# Designing a minibinder against regulator of G-protein signaling 1 from Elapidae

Target sequence: FGTHCFWYSSYLLEPINYEQREAFREFLKSEFSDENIEFWLACEDYRKTQADCLHSKAEKIYQEFVKLDAKKQVNIDFHVRKSVAKKVQDPTPSSFDEVQRLIYVLMERDSYPRFLKSQHYHNLLNKVQSNCLK

Starting binder: MVSRELRRRIRRLFDTLDEDDLIEELRFAIRQNRKVVKKIEKIANNGKGHEPALAYYSRQRRELIYMIRELLERLAD

Predicted starting complex, target first:
Amino acid sequence: FGTHCFWYSSYLLEPINYEQREAFREFLKSEFSDENIEFWLACEDYRKTQADCLHSKAEKIYQEFVKLDAKKQVNIDFHVRKSVAKKVQDPTPSSFDEVQRLIYVLMERDSYPRFLKSQHYHNLLNKVQSNCLK
Amino acid sequence: MVSRELRRRIRRLFDTLDEDDLIEELRFAIRQNRKVVKKIEKIANNGKGHEPALAYYSRQRRELIYMIRELLERLAD
């Protein structure tokens, strides 16, 4: 159902997944909103982090993407920002799961429909089609 | 134009915040508005083919301006 994302497939070959993700990342750069996918990817990496590194990585993510004057601050609601600030002080592997899902939903509802109509997406389709004919 | 539903949700939230939280949300909204203005300027300077993105950010800017007005009103009390 909604668990399959266009850039995150459990089955697809890595070159295809990489090209889809990079095309979407380039599209987000053209809209000056690539902080959303960068945040999502940082949360993915965080989930795989060893227990003794969780606190330092959680703090880095908070400072880069969430705190008031973060350079890559993502646009998330007041209560979500407060919740993340608390979780960073005693983090677990799942501390960013909820906010990561909210950012994914944001991209899926706003950015992704525009991406599907963009030249970035059409160029991706042409590249994939050409490779399949070889 | 900000929808009636969104205006209602914003007012409900701000009515529950104390002064320190109102100030924090005001600073957040001002920073986000500055970012959105810069995005609009950059997209407009890149020329044609960007009308959907401009419409999206223009709507975001109207929402942020509404939030700033509501926050300033409550802080003036």

All structures and binding effects described here come from computation, not from experiment.

## Mutant 1: F28Y

Binder F28, in helix 2, lies against target Q73, N75 and R81. With tyrosine there, predicted affinity is essentially unchanged, and the starting binder remains the parent. The ring still meets Q73 and R81, and the new hydroxyl allows hydrogen bonds to N75 and the I76 backbone. These may only repay the cost of taking the hydroxyl out of water.

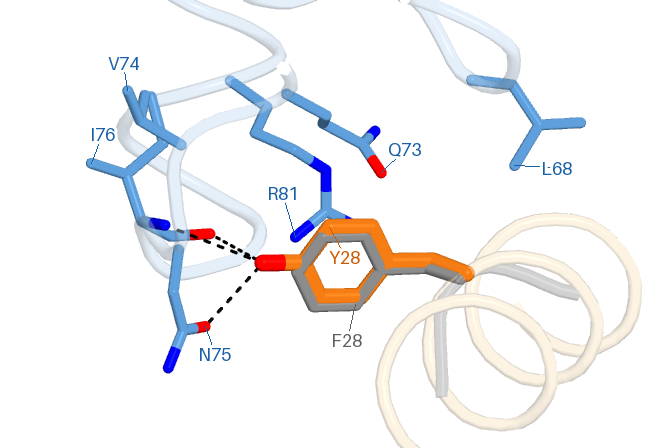
F28Y beside target Q73, N75, I76 and R81, with the old side chain gray, the new one orange and target residues blue. Dashes in these pictures mark polar contacts in a single prediction; the text counts only contacts that most of the models share.

## Mutant 2: R31Y

Binder R31, also in helix 2, rests on L68 and D69 in a target loop. The tyrosine mutant is a better predicted binder and becomes the parent. Y31 lies against target D69, A70 and Q73 and hydrogen-bonds to the backbone of D69 and A70. A rigid ring with a polar tip probably fits this loop better than a flexible arginine.

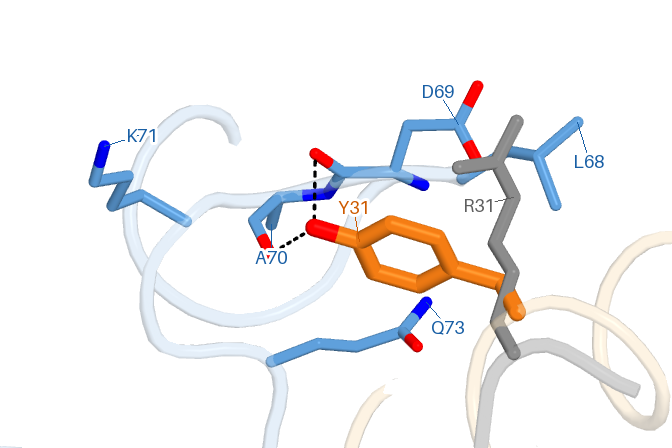
R31Y with target L68, D69, A70 and Q73.

## Mutant 3: D21V and F28Q

In helix 2, binder D21 touches target F78 and pairs with K82, while F28 covers Q73, N75 and R81. The calculation strongly disfavors this mutant, so the parent stays. No reliable binding arrangement emerges. Losing a salt bridge or an aromatic ring could each be responsible.

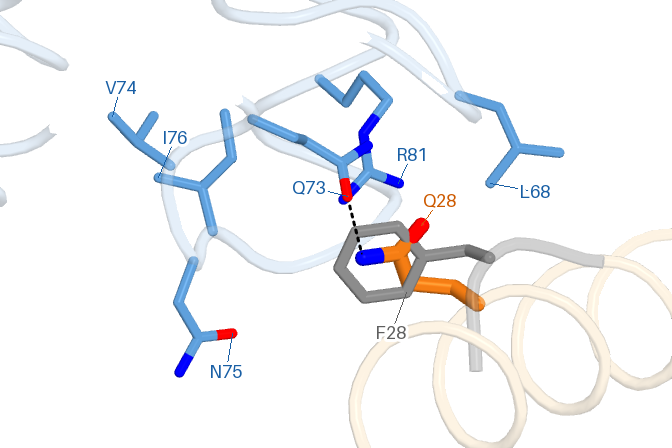
F28Q with target Q73, N75 and R81.

## Mutant 4: L17M and Y31M

Binder L17, in the loop before helix 2, contacts target F78, and Y31 holds target D69, A70 and Q73. The two methionines make a poorer predicted binder and are dropped. M17 still reaches F78, while M31 lies on L68 and D69 without tyrosine's backbone hydrogen bonds. That loss is a plausible cause, though L17M may contribute.

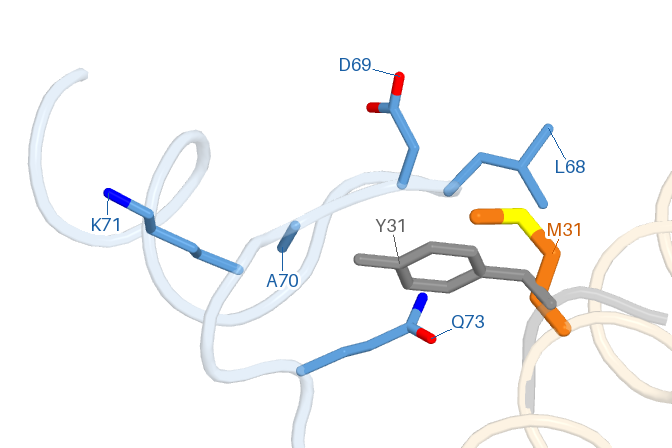
Y31M with target L68, D69, A70 and Q73.

## Mutant 5: K39R and P52D

Binder K39, in helix 2, touches target F32, hydrogen-bonds to its backbone and forms a salt bridge with target E35. Binder P52, in helix 3, sits against target R114. Predicted affinity rises, and both changes enter the parent.

R39 keeps the lysine's contacts and adds target S33. D52 stays against R114 and forms a salt bridge with target K117. Binder K35 also picks up target E35, although Y31 gives up its bond to the D69 backbone. Arginine's longer reach and an acid beside a basic patch both make sense, but their shares cannot be separated.

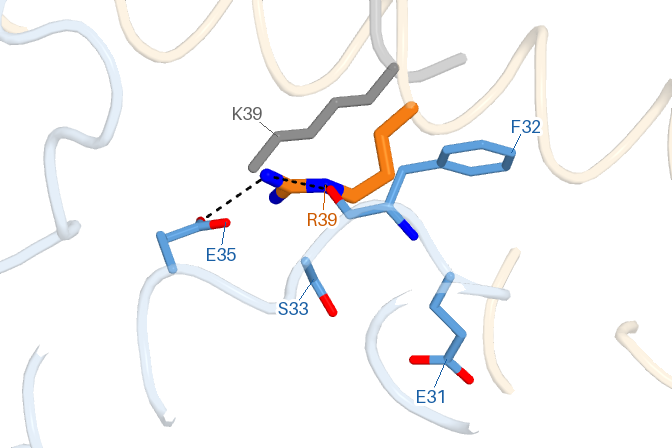
K39R with target F32, S33 and E35.

## Mutant 6: E24L

Binder E24, in helix 2, touches target L68 and pairs with K82. Leucine here is predicted to be harmless but no help, and the parent is kept. L24 only grazes L68 and cannot form the salt bridge, which suggests that this charge pair contributes little.

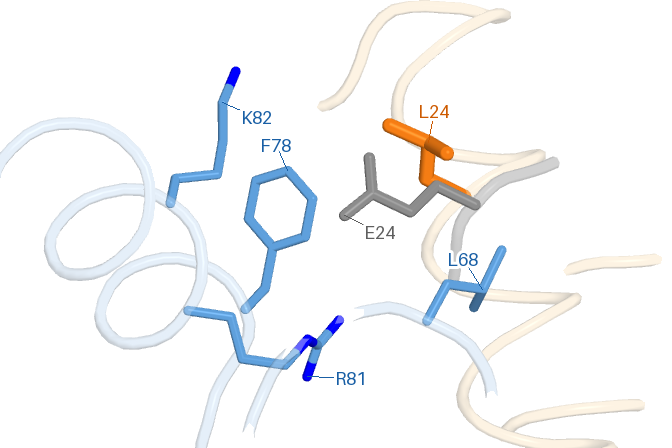
E24L with target L68 and K82.

## Mutant 7: R27K and F28L

Binder R27, in helix 2, touches target L68 and pairs with D69, and its neighbor F28 lies on Q73, N75 and R81. Predicted affinity falls sharply, and neither change is kept. K27 retains L68 but loses the salt bridge, L28 reaches only L68, and binder Y31 no longer rests on D69 and A70. Leucine may be too small to replace the ring, though R27K could share the blame.

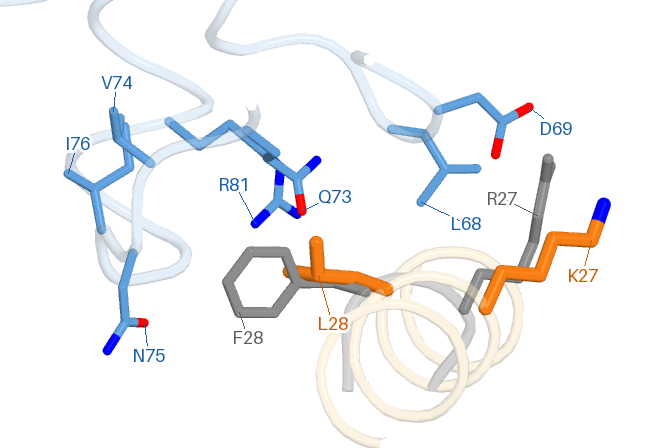
R27K and F28L with target L68, D69, Q73, N75 and R81.

## Mutant 8: E24G and E25A

Binder E24 contacts target L68 and K82. Next to it, E25 lies against target F78 and forms a salt bridge with R81. Trimming both gives a far poorer predicted binder, which is discarded. The model cannot place it on the target with confidence. Since E24L is tolerated, suspicion falls on the loss of E25, although glycine may also weaken the helix.

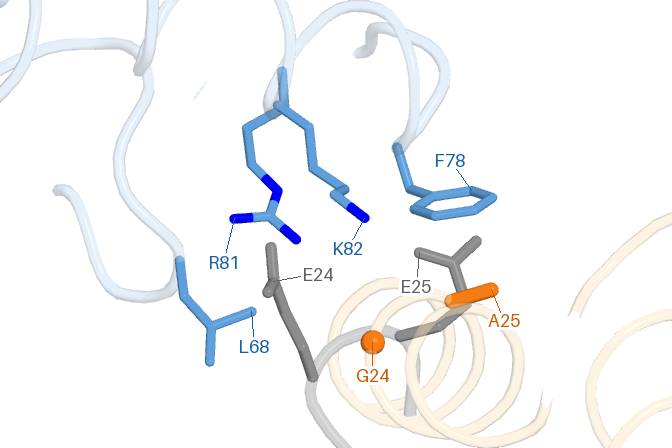
E24G and E25A with target L68, F78, R81 and K82.

## Mutant 9: Y31K

Binder Y31 lies along target D69, A70 and Q73 and hydrogen-bonds to the A70 backbone. Lysine is disfavored by the calculation, so tyrosine stays. K31 makes only a hydrogen bond to the target L68 backbone, and binder R27 loses its salt bridge with D69. As with arginine and methionine, a flexible chain seems a poor substitute for the ring.

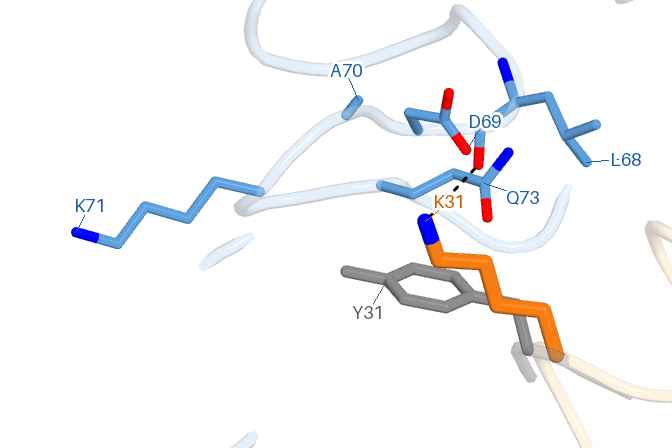
Y31K with target L68, D69, A70 and Q73.

## Mutant 10: F28E and Y57H

Binder F28 covers target Q73, N75 and R81, while Y57, in helix 3, hydrogen-bonds to target E31 and S33. Together the changes are predicted to be very harmful, and the parent stands.

The binder shifts on the target. E28 meets F78 and pairs with R81, H57 touches target F32 and bonds to the backbone of E31 and F32, and binder L17 and D21 leave F78. A new salt bridge apparently cannot make up for the ring at position 28, though Y57H is not tested alone.

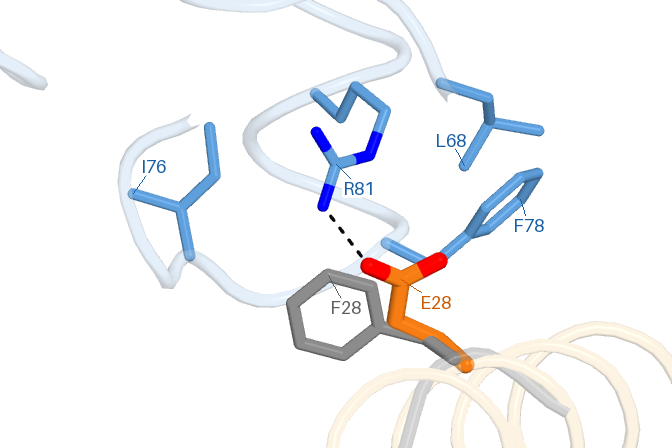
F28E with target F78 and R81, the old binder laid onto the new pose.

## Mutant 11: K35Y

Binder K35, in helix 2, pairs with target E35 and hydrogen-bonds to the Q73 backbone. With tyrosine in its place, predicted affinity drops steeply, and the change is rejected. The modelled complex is too uncertain to interpret. The lost charge or the bulk of the ring between two target segments may be the cause.

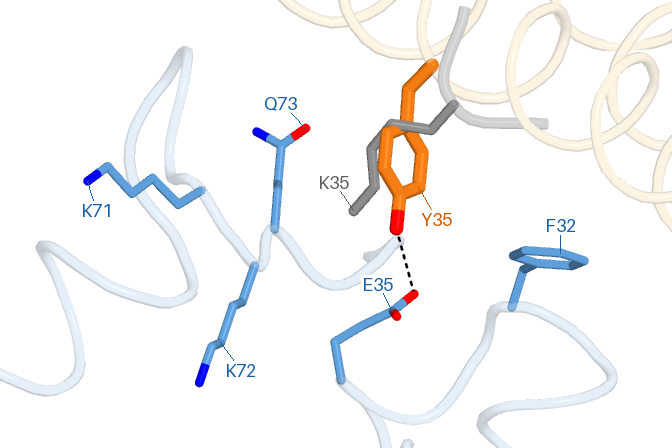
K35Y with target F32, E35 and Q73.

## Mutant 12: E24G and Y57F

Binder E24 contacts target L68 and K82, and binder Y57 hydrogen-bonds to target E31 and S33. The calculation rates this mutant about level with the parent, which is retained. G24 hardly meets L68, and F57 only brushes target E31, S33 and R114. Unless the changes offset each other, both the glutamate and the tyrosine hydroxyl look dispensable. This also points to E25A as the main problem in mutant 8.

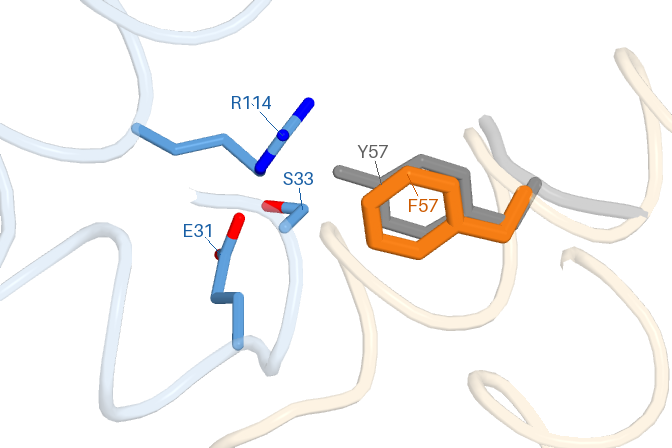
Y57F with target E31, S33 and R114.

## Mutant 13: E25R and Q32N

Binder E25 contacts target F78 and R81. Binder Q32, in helix 2, hydrogen-bonds to target Q73 and touches N75. This pair is strongly disfavored by the calculation and is not carried forward. No dependable pose is found. Arginine at position 25 would face the like charge of R81, and asparagine may be too short to reach Q73.

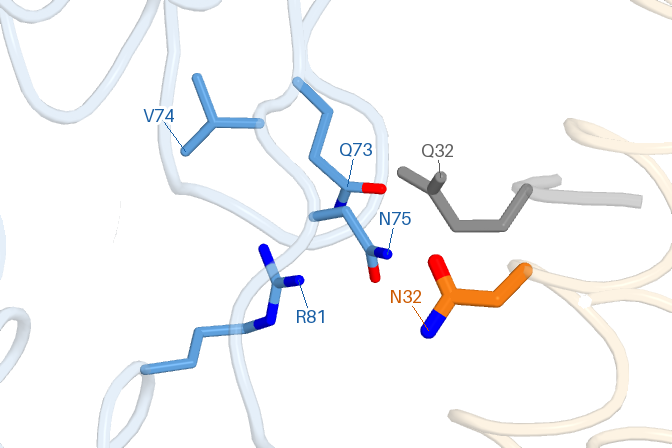
Q32N with target Q73, N75 and R81.

## Mutant 14: Q32F and H50S

Binder Q32 contacts target Q73 and N75, whereas H50, in the loop before helix 3, has no stable target contact. Predicted affinity falls, leaving the parent in place. Binder F32 touches N75 but cannot hydrogen-bond to Q73, and binder F28 and Y31 lose contact with N75 and A70, respectively. S50 also makes no lasting contact, so Q32F is the likelier cause.

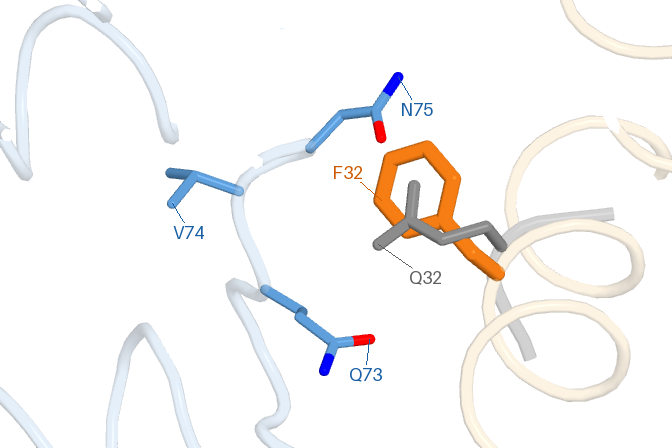
Q32F with target Q73, V74 and N75.

## Mutant 15: Q32R and Y57F

Binder Q32 bonds to target Q73 and touches N75, and binder Y57 bonds to target E31 and S33. The combination is predicted to be helpful and becomes the parent.

R32 keeps the glutamine's contacts and adds a hydrogen bond to the target I76 backbone, despite lying near the positive R81. Binder E24 now pairs with R81, perhaps easing that repulsion, and F28 trades target N75 for K67 and L68. F57 makes only glancing contacts. Because Y57F brings no gain in mutant 12, the longer hydrogen-bond donor at position 32 is the likelier source, though it is not tested alone.

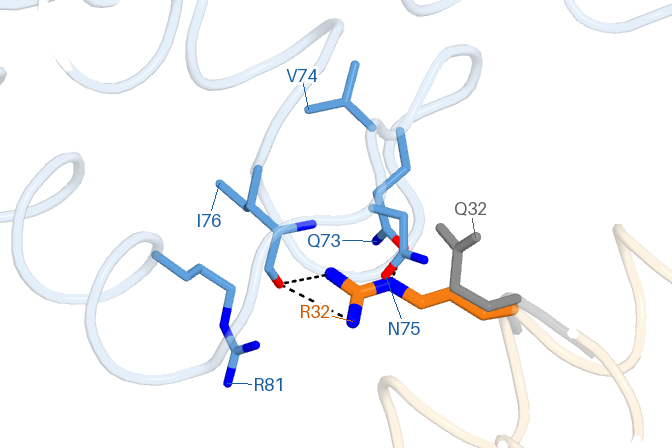
Q32R with target Q73, N75, I76 and R81.

## Mutant 16: E25A and D52N

Binder E25 touches target F78 and pairs with R81, while D52 touches target R114 and pairs with K117. The mutant is a much poorer predicted binder, and both acids stay. It has no trustworthy docked structure. Each change removes a salt bridge, and E25A recurs from mutant 8, but D52N may matter too.

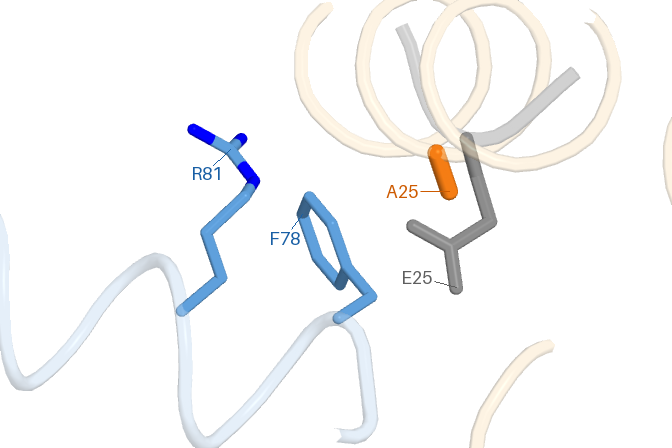
E25A with target F78 and R81.

## The final design

The best design is mutant 15, which carries R31Y, Q32R, K39R, P52D and Y57F. It is a far better predicted binder than the starting design, and its interface is modelled with confidence.

Final binder: MVSRELRRRIRRLFDTLDEDDLIEELRFAIYRNRKVVKRIEKIANNGKGHEDALAYFSRQRRELIYMIRELLERLAD

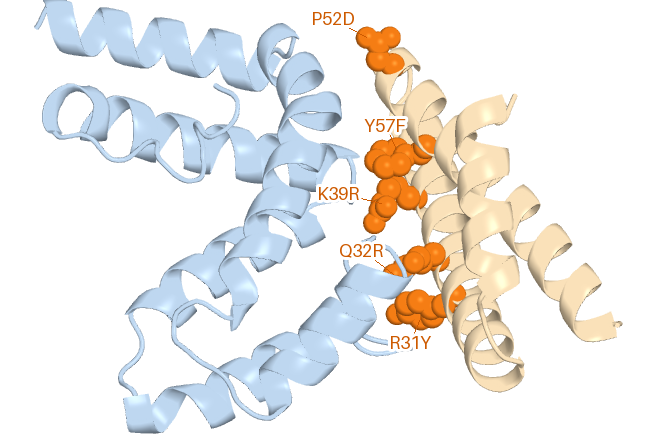
The final complex, with the target pale blue, the binder pale orange and side chains that differ from the start as orange spheres.

## What the target wants

The predictions favor an interface centered on binder helix 2. They favor an aromatic ring at position 28 against target Q73 and R81, tyrosine at 31 along the D69–A70 loop, and a long hydrogen-bond donor such as arginine at 32. Glutamate at 25 suits target F78 and R81, with binder L13, L17 and D21 also surrounding F78. Toward the other end, arginine at 39, facing target F32 and E35, and aspartate at 52, facing R114 and K117, are favored as a pair. Position 24 and the hydroxyl at 57 appear to matter little.

Every mutant that removes the ring at 28 or the acid at 25 is strongly disfavored, though each carries a second change. The predictions also argue against flexible chains at 31, phenylalanine or asparagine at 32 (both tested only in pairs), and tyrosine in place of binder K35, even though that lysine has no steady contact in the final model.